# An antibody Fv against a MerR family transcriptional regulator from Lactobacillaceae

Target sequence: MMNIAQVSEKFDITKETLRYWERSGLLPTIPRNESGYRDYGEYELNWIFFIQAMRKAGVSIEALVEFVELYRLKTDTRAAQKQLLVEQRDKLEQQKREIEKTLNYLNYKLDNFENHVLNYEIEKLHYKIDKKDQ

Starting Fv, each chain numbered sequentially: VH: EVQLVQSGAEVKKPGASVKVSCKASGYTFTDYAIHWVRQAPGQGLEWIGGILPLDSLTIYRRKFQGRVTMTADTSTSTVYMELSSLRSEDTAVYYCAREEDDALRYWGQGTLVTVSS VL: DVQVTQSPSSLSASVGDRVTITCRSSQSILDSDDYSYLSWYLHKPGKAPQLLIYEISKRASGVPDRFSGSGSGTDFTLTISSLQPEDFATYYCMQMGYRIDTFGQGTKVEIK

The structures and binding changes described here are computed predictions, not measurements.

## Heavy L57F/light Y98A

Heavy L57 lies against target Y20, S24, L26 and I61, while light Y98 touches target G25 and hydrogen-bonds to R72. Predicted affinity decreases sharply, and no reliable binding pose emerges. Crowding by phenylalanine, loss of the tyrosine contacts, or both could be responsible.

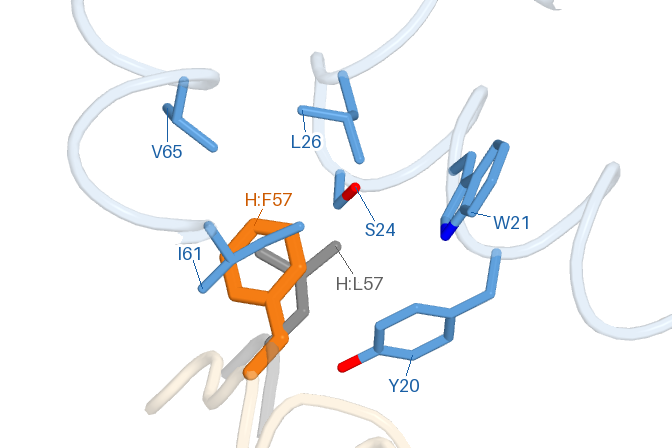
Heavy L57F near target Y20, L26 and I61, with the old side chain gray, the new one orange and target residues blue. Each close-up shows one of several predicted models, with close polar atoms joined by dashes; the text follows the consensus of the predictions, so the two can differ.

## Heavy S56G/light I56T

Neither original residue makes a consistent target contact. Predicted affinity is essentially unchanged, so the starting sequence remains the working design. Heavy G56 grazes target I61 and light T56 stays clear, suggesting that both positions are peripheral.

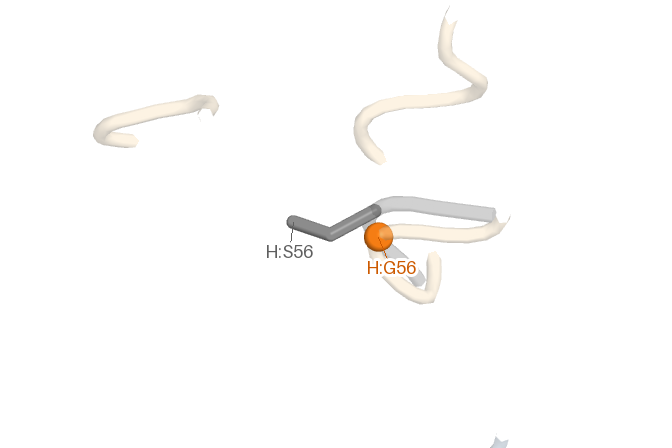
Heavy S56G, with no target residue near enough to draw.

## Heavy D31S/L52M/L57F

Heavy D31 rests on target T14, and heavy L52 and L57 both meet target Y20. The mutant is inferior by the score and cannot be placed with confidence. A second setback involving L57F casts suspicion on that change without isolating it.

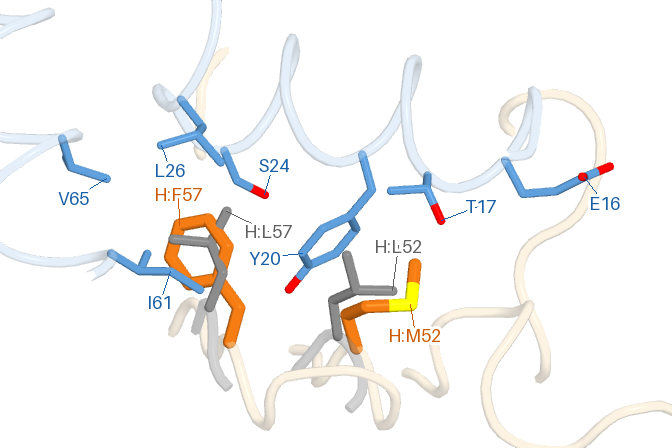
Heavy L57F and L52M beside target Y20, L26 and I61.

## Heavy E99Y/light R99K

Heavy E99 forms a salt bridge with target R23 but sits near the like-charged E16. Light R99 contacts target S24, E69 and the R23 backbone. Predicted affinity holds level, and neither change is kept. Lysine preserves the arginine's contacts, while heavy Y99 and the light G97 backbone hydrogen-bond to target R23, perhaps offsetting the lost ion pair.

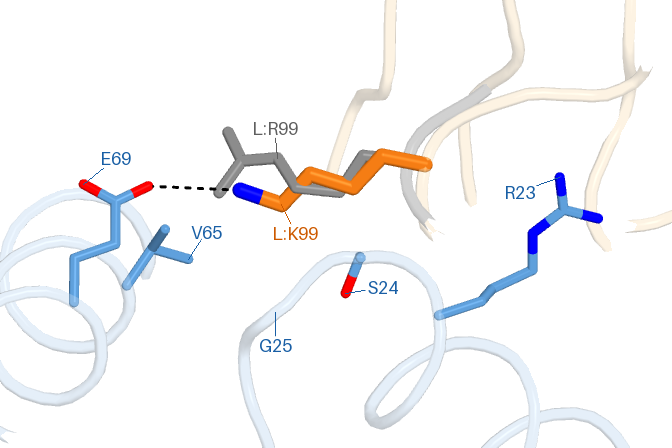
Light R99K with target R23, S24 and E69.

## Heavy L52W/heavy E100N/light D101Y

Heavy L52 leans on target Y20, heavy E100 brushes target E16, and light D101 pairs with target R23. By the score this mutant is far inferior, and it has no dependable pose. Tryptophan may be too large beside Y20, although the three effects cannot be separated.

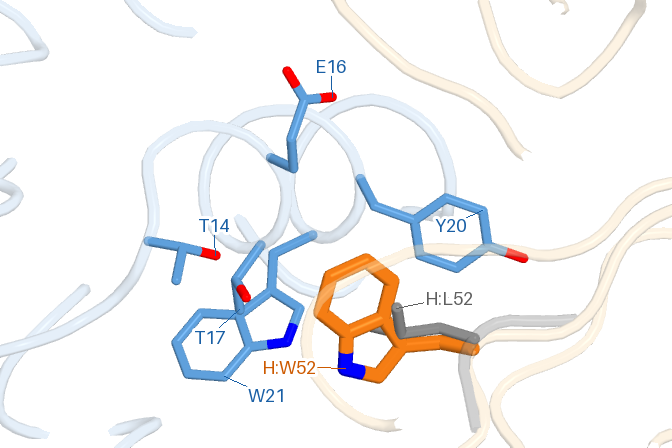
Heavy L52W near target T17, Y20 and W21.

## Heavy L57S

Besides its side-chain packing, heavy L57 makes a backbone hydrogen bond to target Y20. Predicted affinity decreases with serine, and the pose becomes uncertain. A small polar residue probably cannot cover the nonpolar surface of target Y20, L26 and I61 as leucine does.

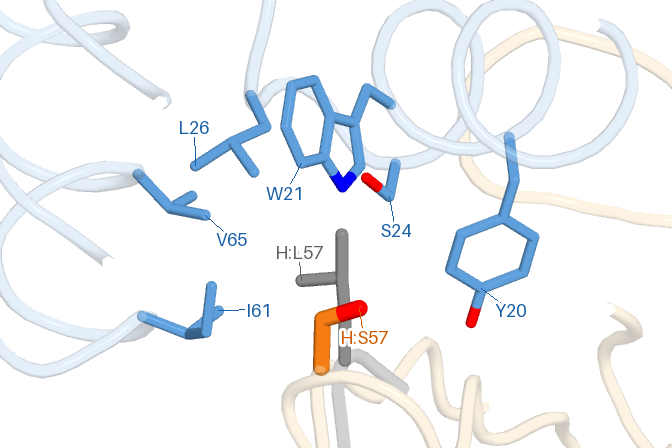
Heavy L57S facing target Y20, L26 and I61.

## Heavy Y32H

Heavy Y32, in CDR-H1, rests against target E16. Predicted affinity increases, and the mutant becomes the working design. Histidine keeps that contact; elsewhere, light Y98 gains a hydrogen bond to target E69 and light Y37 loses one to target R32. The smaller ring, which can carry positive charge, may suit the glutamate better or let the interface settle differently.

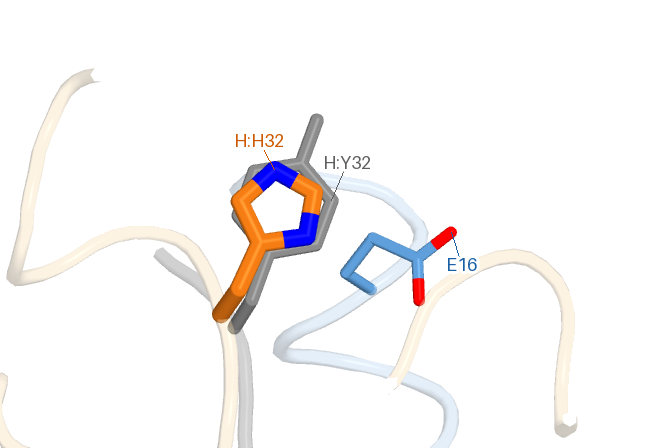
Heavy Y32H beside target E16.

## Light S32G

Light S32, in CDR-L1, only skims target T29. The mutant is equivalent by the score and is set aside. Glycine makes a similarly faint contact with target R32, so the serine side chain probably contributes little.

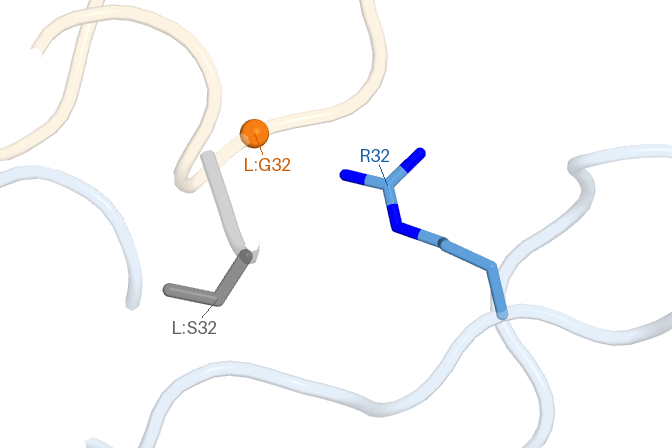
Light S32G near target R32, with the earlier binder superimposed on the new pose.

## Heavy E99L

Heavy E99, in CDR-H3, faces both attraction from target R23 and repulsion from E16. With leucine, predicted affinity decreases. The new side chain meets target Y20, as do heavy H35 and the heavy I51 backbone, while heavy L57 loses its hydrogen bond there. Since tyrosine is tolerated in the earlier double mutant, the likely need is a polar partner for R23, charged or not.

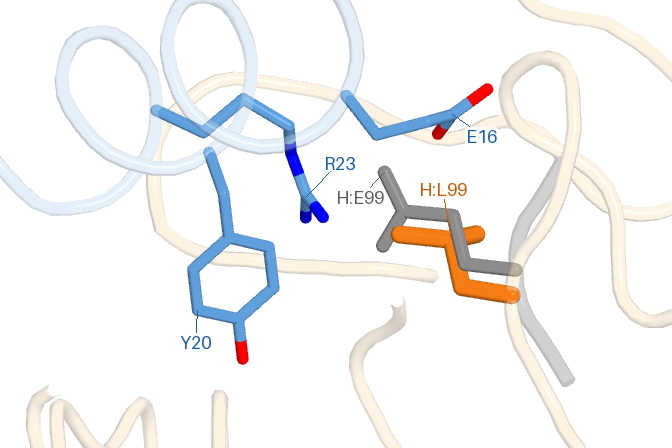
Heavy E99L among target E16, Y20 and R23.

## Heavy D101R/light G97Q/light Y98D

Heavy D101 pairs with target R19, light G97 grazes target R23, and light Y98 hydrogen-bonds to target E69 and R72. A large decrease in predicted affinity follows. The salt bridge and tyrosine contacts vanish, along with packing by heavy H32 and light M96. Charge reversal near R19 and removal of the aromatic ring are both plausible causes.

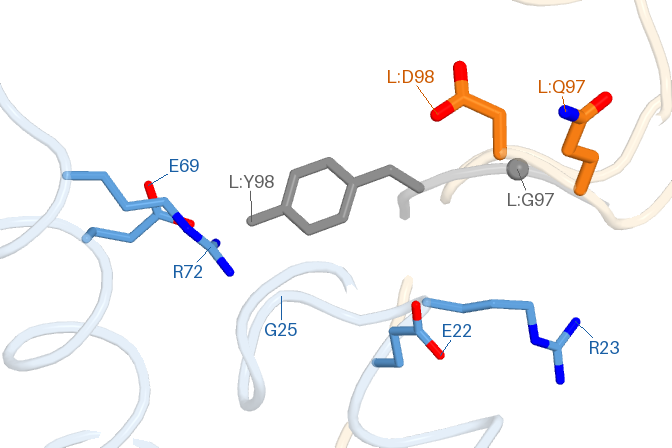
Light Y98D and G97Q with target R23, E69 and R72.

## Heavy H32Y/light D101Y

Heavy H32 touches target E16, and light D101 forms a salt bridge with target R23. Predicted affinity scarcely moves, and the working design stands. The tyrosines lie against E16 and R23 respectively, and heavy D102 gains a salt bridge to target R38. Negative charge at light 101 appears dispensable.

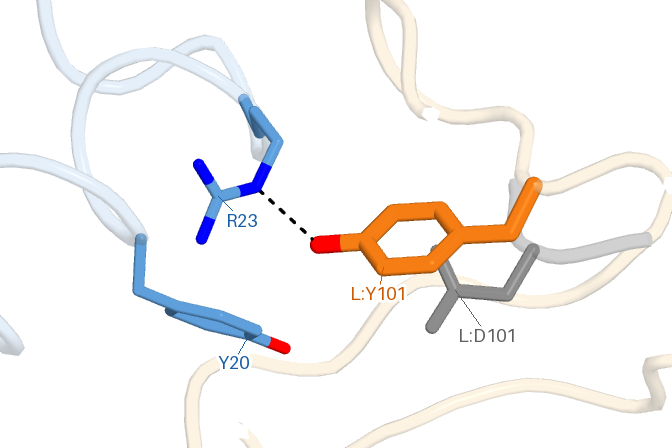
Light D101Y beside target Y20 and R23.

## Heavy D31R/heavy I51A/light Y37R

All three original contacts are slight: heavy D31 with target T14, E16 and T17, heavy I51 with target Y20, and light Y37 with target R32 and R38. The mutant is markedly inferior by the score, with no trustworthy pose. Light R37 may repel the target arginines, or the smaller heavy A51 may loosen CDR-H2.

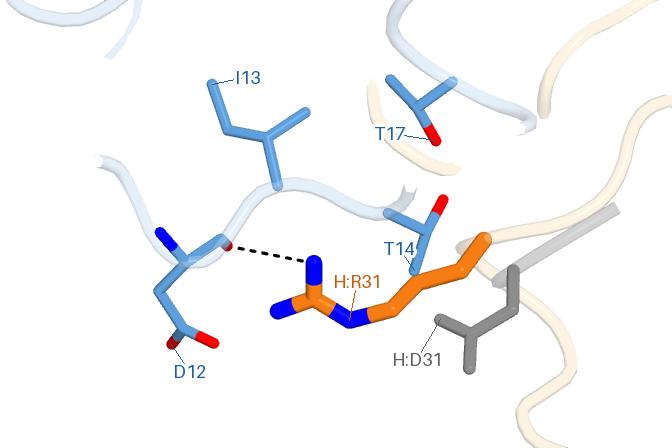
Heavy D31R near target D12, T14 and T17.

## Heavy D102E/light D34T/light L38F

Heavy D102 pairs with target R19 in the working design, whereas light D34 and L38 have no lasting target contact. Predicted affinity increases, and all three changes are carried forward. Heavy E102 lies along R19 and forms a salt bridge with target R38, and light Y37 regains its hydrogen bond to target R32. Glutamate's length may help it engage both arginines, though the light changes could contribute indirectly.

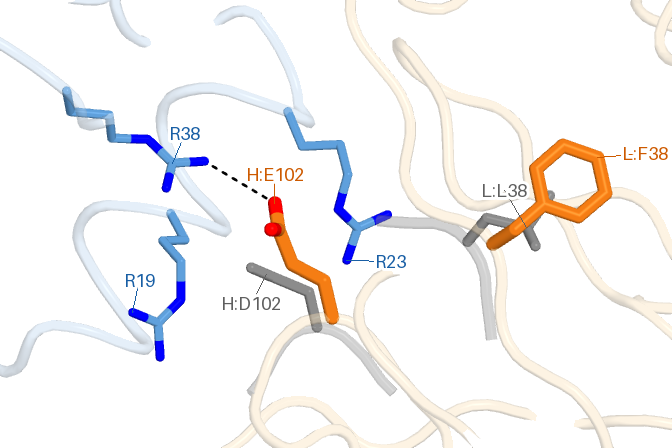
Heavy D102E and light L38F with target R19, R23 and R38.

## Heavy A33H/light Y35D

Heavy A33 sits against target Y20, and light Y35 has glancing contacts with target E22, R23, T29, R32 and R38. Predicted affinity decreases steeply, leaving no well-defined pose. Histidine may not fit beside Y20, but replacing the tyrosine could also be costly.

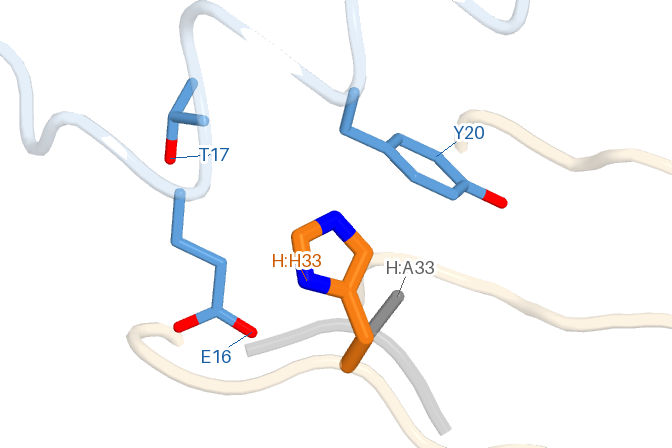
Heavy A33H near target E16, T17 and Y20.

## Light I56T/D101N

Light I56 has no regular target partner, while light D101 pairs with target R23. The mutant is superior by the score and becomes the working design. Light N101 only brushes R23, light T56 remains out of contact, and light Y35 now packs against target T29. These contacts do not clearly explain the gain, although R23 may need no second acid with heavy E99 present.

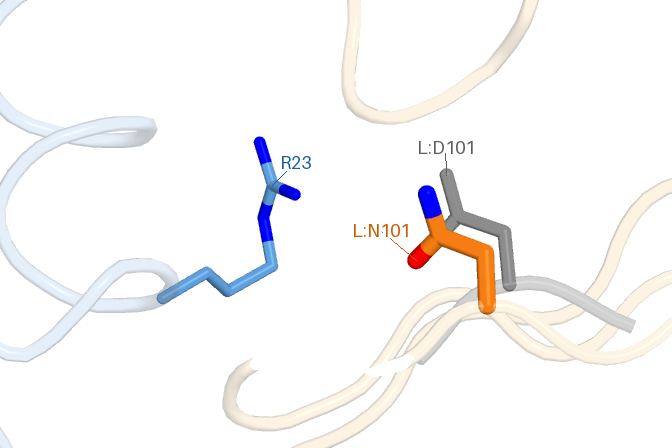
Light D101N beside target R23.

## Heavy G50D/D55G

The heavy G50 backbone hydrogen-bonds to target Y20; heavy D55 hydrogen-bonds to target W21 and touches R55 and I61. Predicted affinity decreases greatly. Heavy D50 adds bonds to target Y20 and R23, but heavy G55 merely grazes I61, heavy L57 leaves target L26, and light Y35 loses its packing with target T29. The new bonds apparently cannot repay the losses, or the aspartate itself crowds the site.

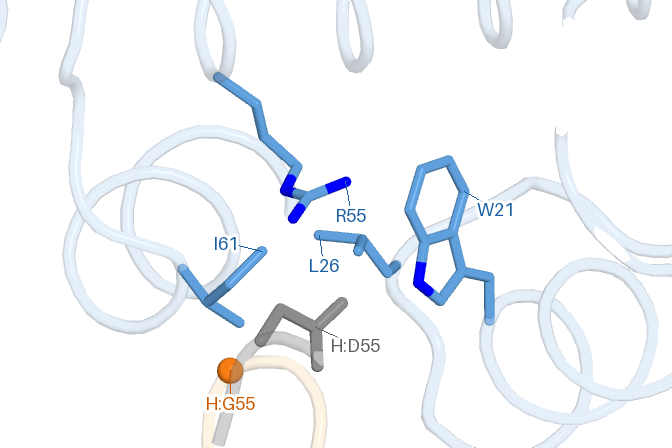
Heavy D55G with target W21, R55 and I61.

## Heavy D55E/L57G

Together, heavy D55 and L57 cover target Y20, W21, S24, L26, R55 and I61. The mutant is much inferior by the score, and its placement is unreliable. Losing leucine probably hurts as it does in L57S, and the longer acid may add to the cost.

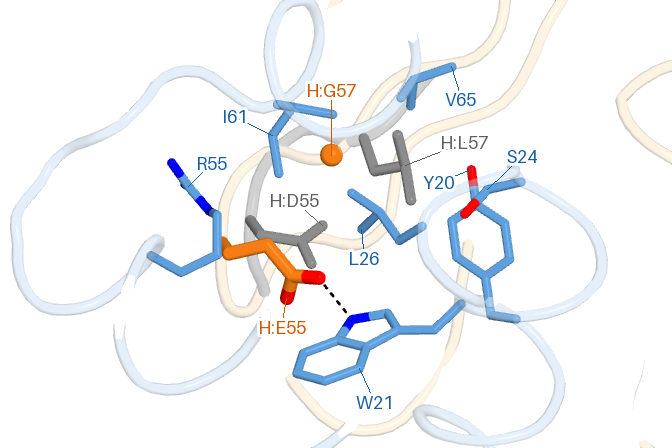
Heavy D55E and L57G facing target Y20, W21, L26 and I61.

## The final design and what the target favors

The best design carries heavy Y32H/D102E and light D34T/L38F/I56T/D101N. It is far superior to the start by the score, and its interface is predicted with moderate confidence.

Final sequence: VH: EVQLVQSGAEVKKPGASVKVSCKASGYTFTDHAIHWVRQAPGQGLEWIGGILPLDSLTIYRRKFQGRVTMTADTSTSTVYMELSSLRSEDTAVYYCAREEDEALRYWGQGTLVTVSS VL: DVQVTQSPSSLSASVGDRVTITCRSSQSILDSDTYSYFSWYLHKPGKAPQLLIYETSKRASGVPDRFSGSGSGTDFTLTISSLQPEDFATYYCMQMGYRINTFGQGTKVEIK

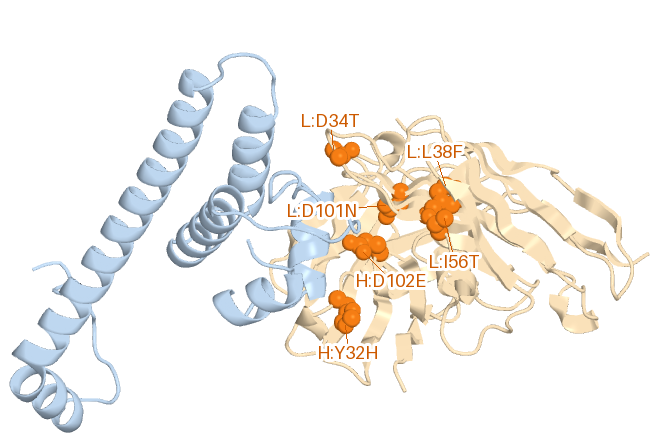
The final complex, with the target pale blue, the binder pale orange and changed side chains as orange spheres.

The predictions favor a close fit around target Y20 and the neighboring L26 and I61, supplied by small heavy A33 and G50 and aliphatic heavy L52, L57 and I59, with heavy D55 bonding to target W21. The evidence is clearest for leucine at heavy 57.

They also favor polar partners for the target's arginines: heavy E99 for R23, heavy D101 for R19 and heavy E102 for R38, with light Y37 reaching R32 and R38, and light Y98 linking R72 and E69. Histidine is preferred to tyrosine at heavy 32, and light 101 can be neutral.

The predictions disfavor shrinking heavy 57 or putting leucine at heavy 99. Combined changes suggest, less firmly, avoiding extra bulk around target Y20, positive charge near the target's arginines, and loss of heavy D55 or the contacting light-chain tyrosines.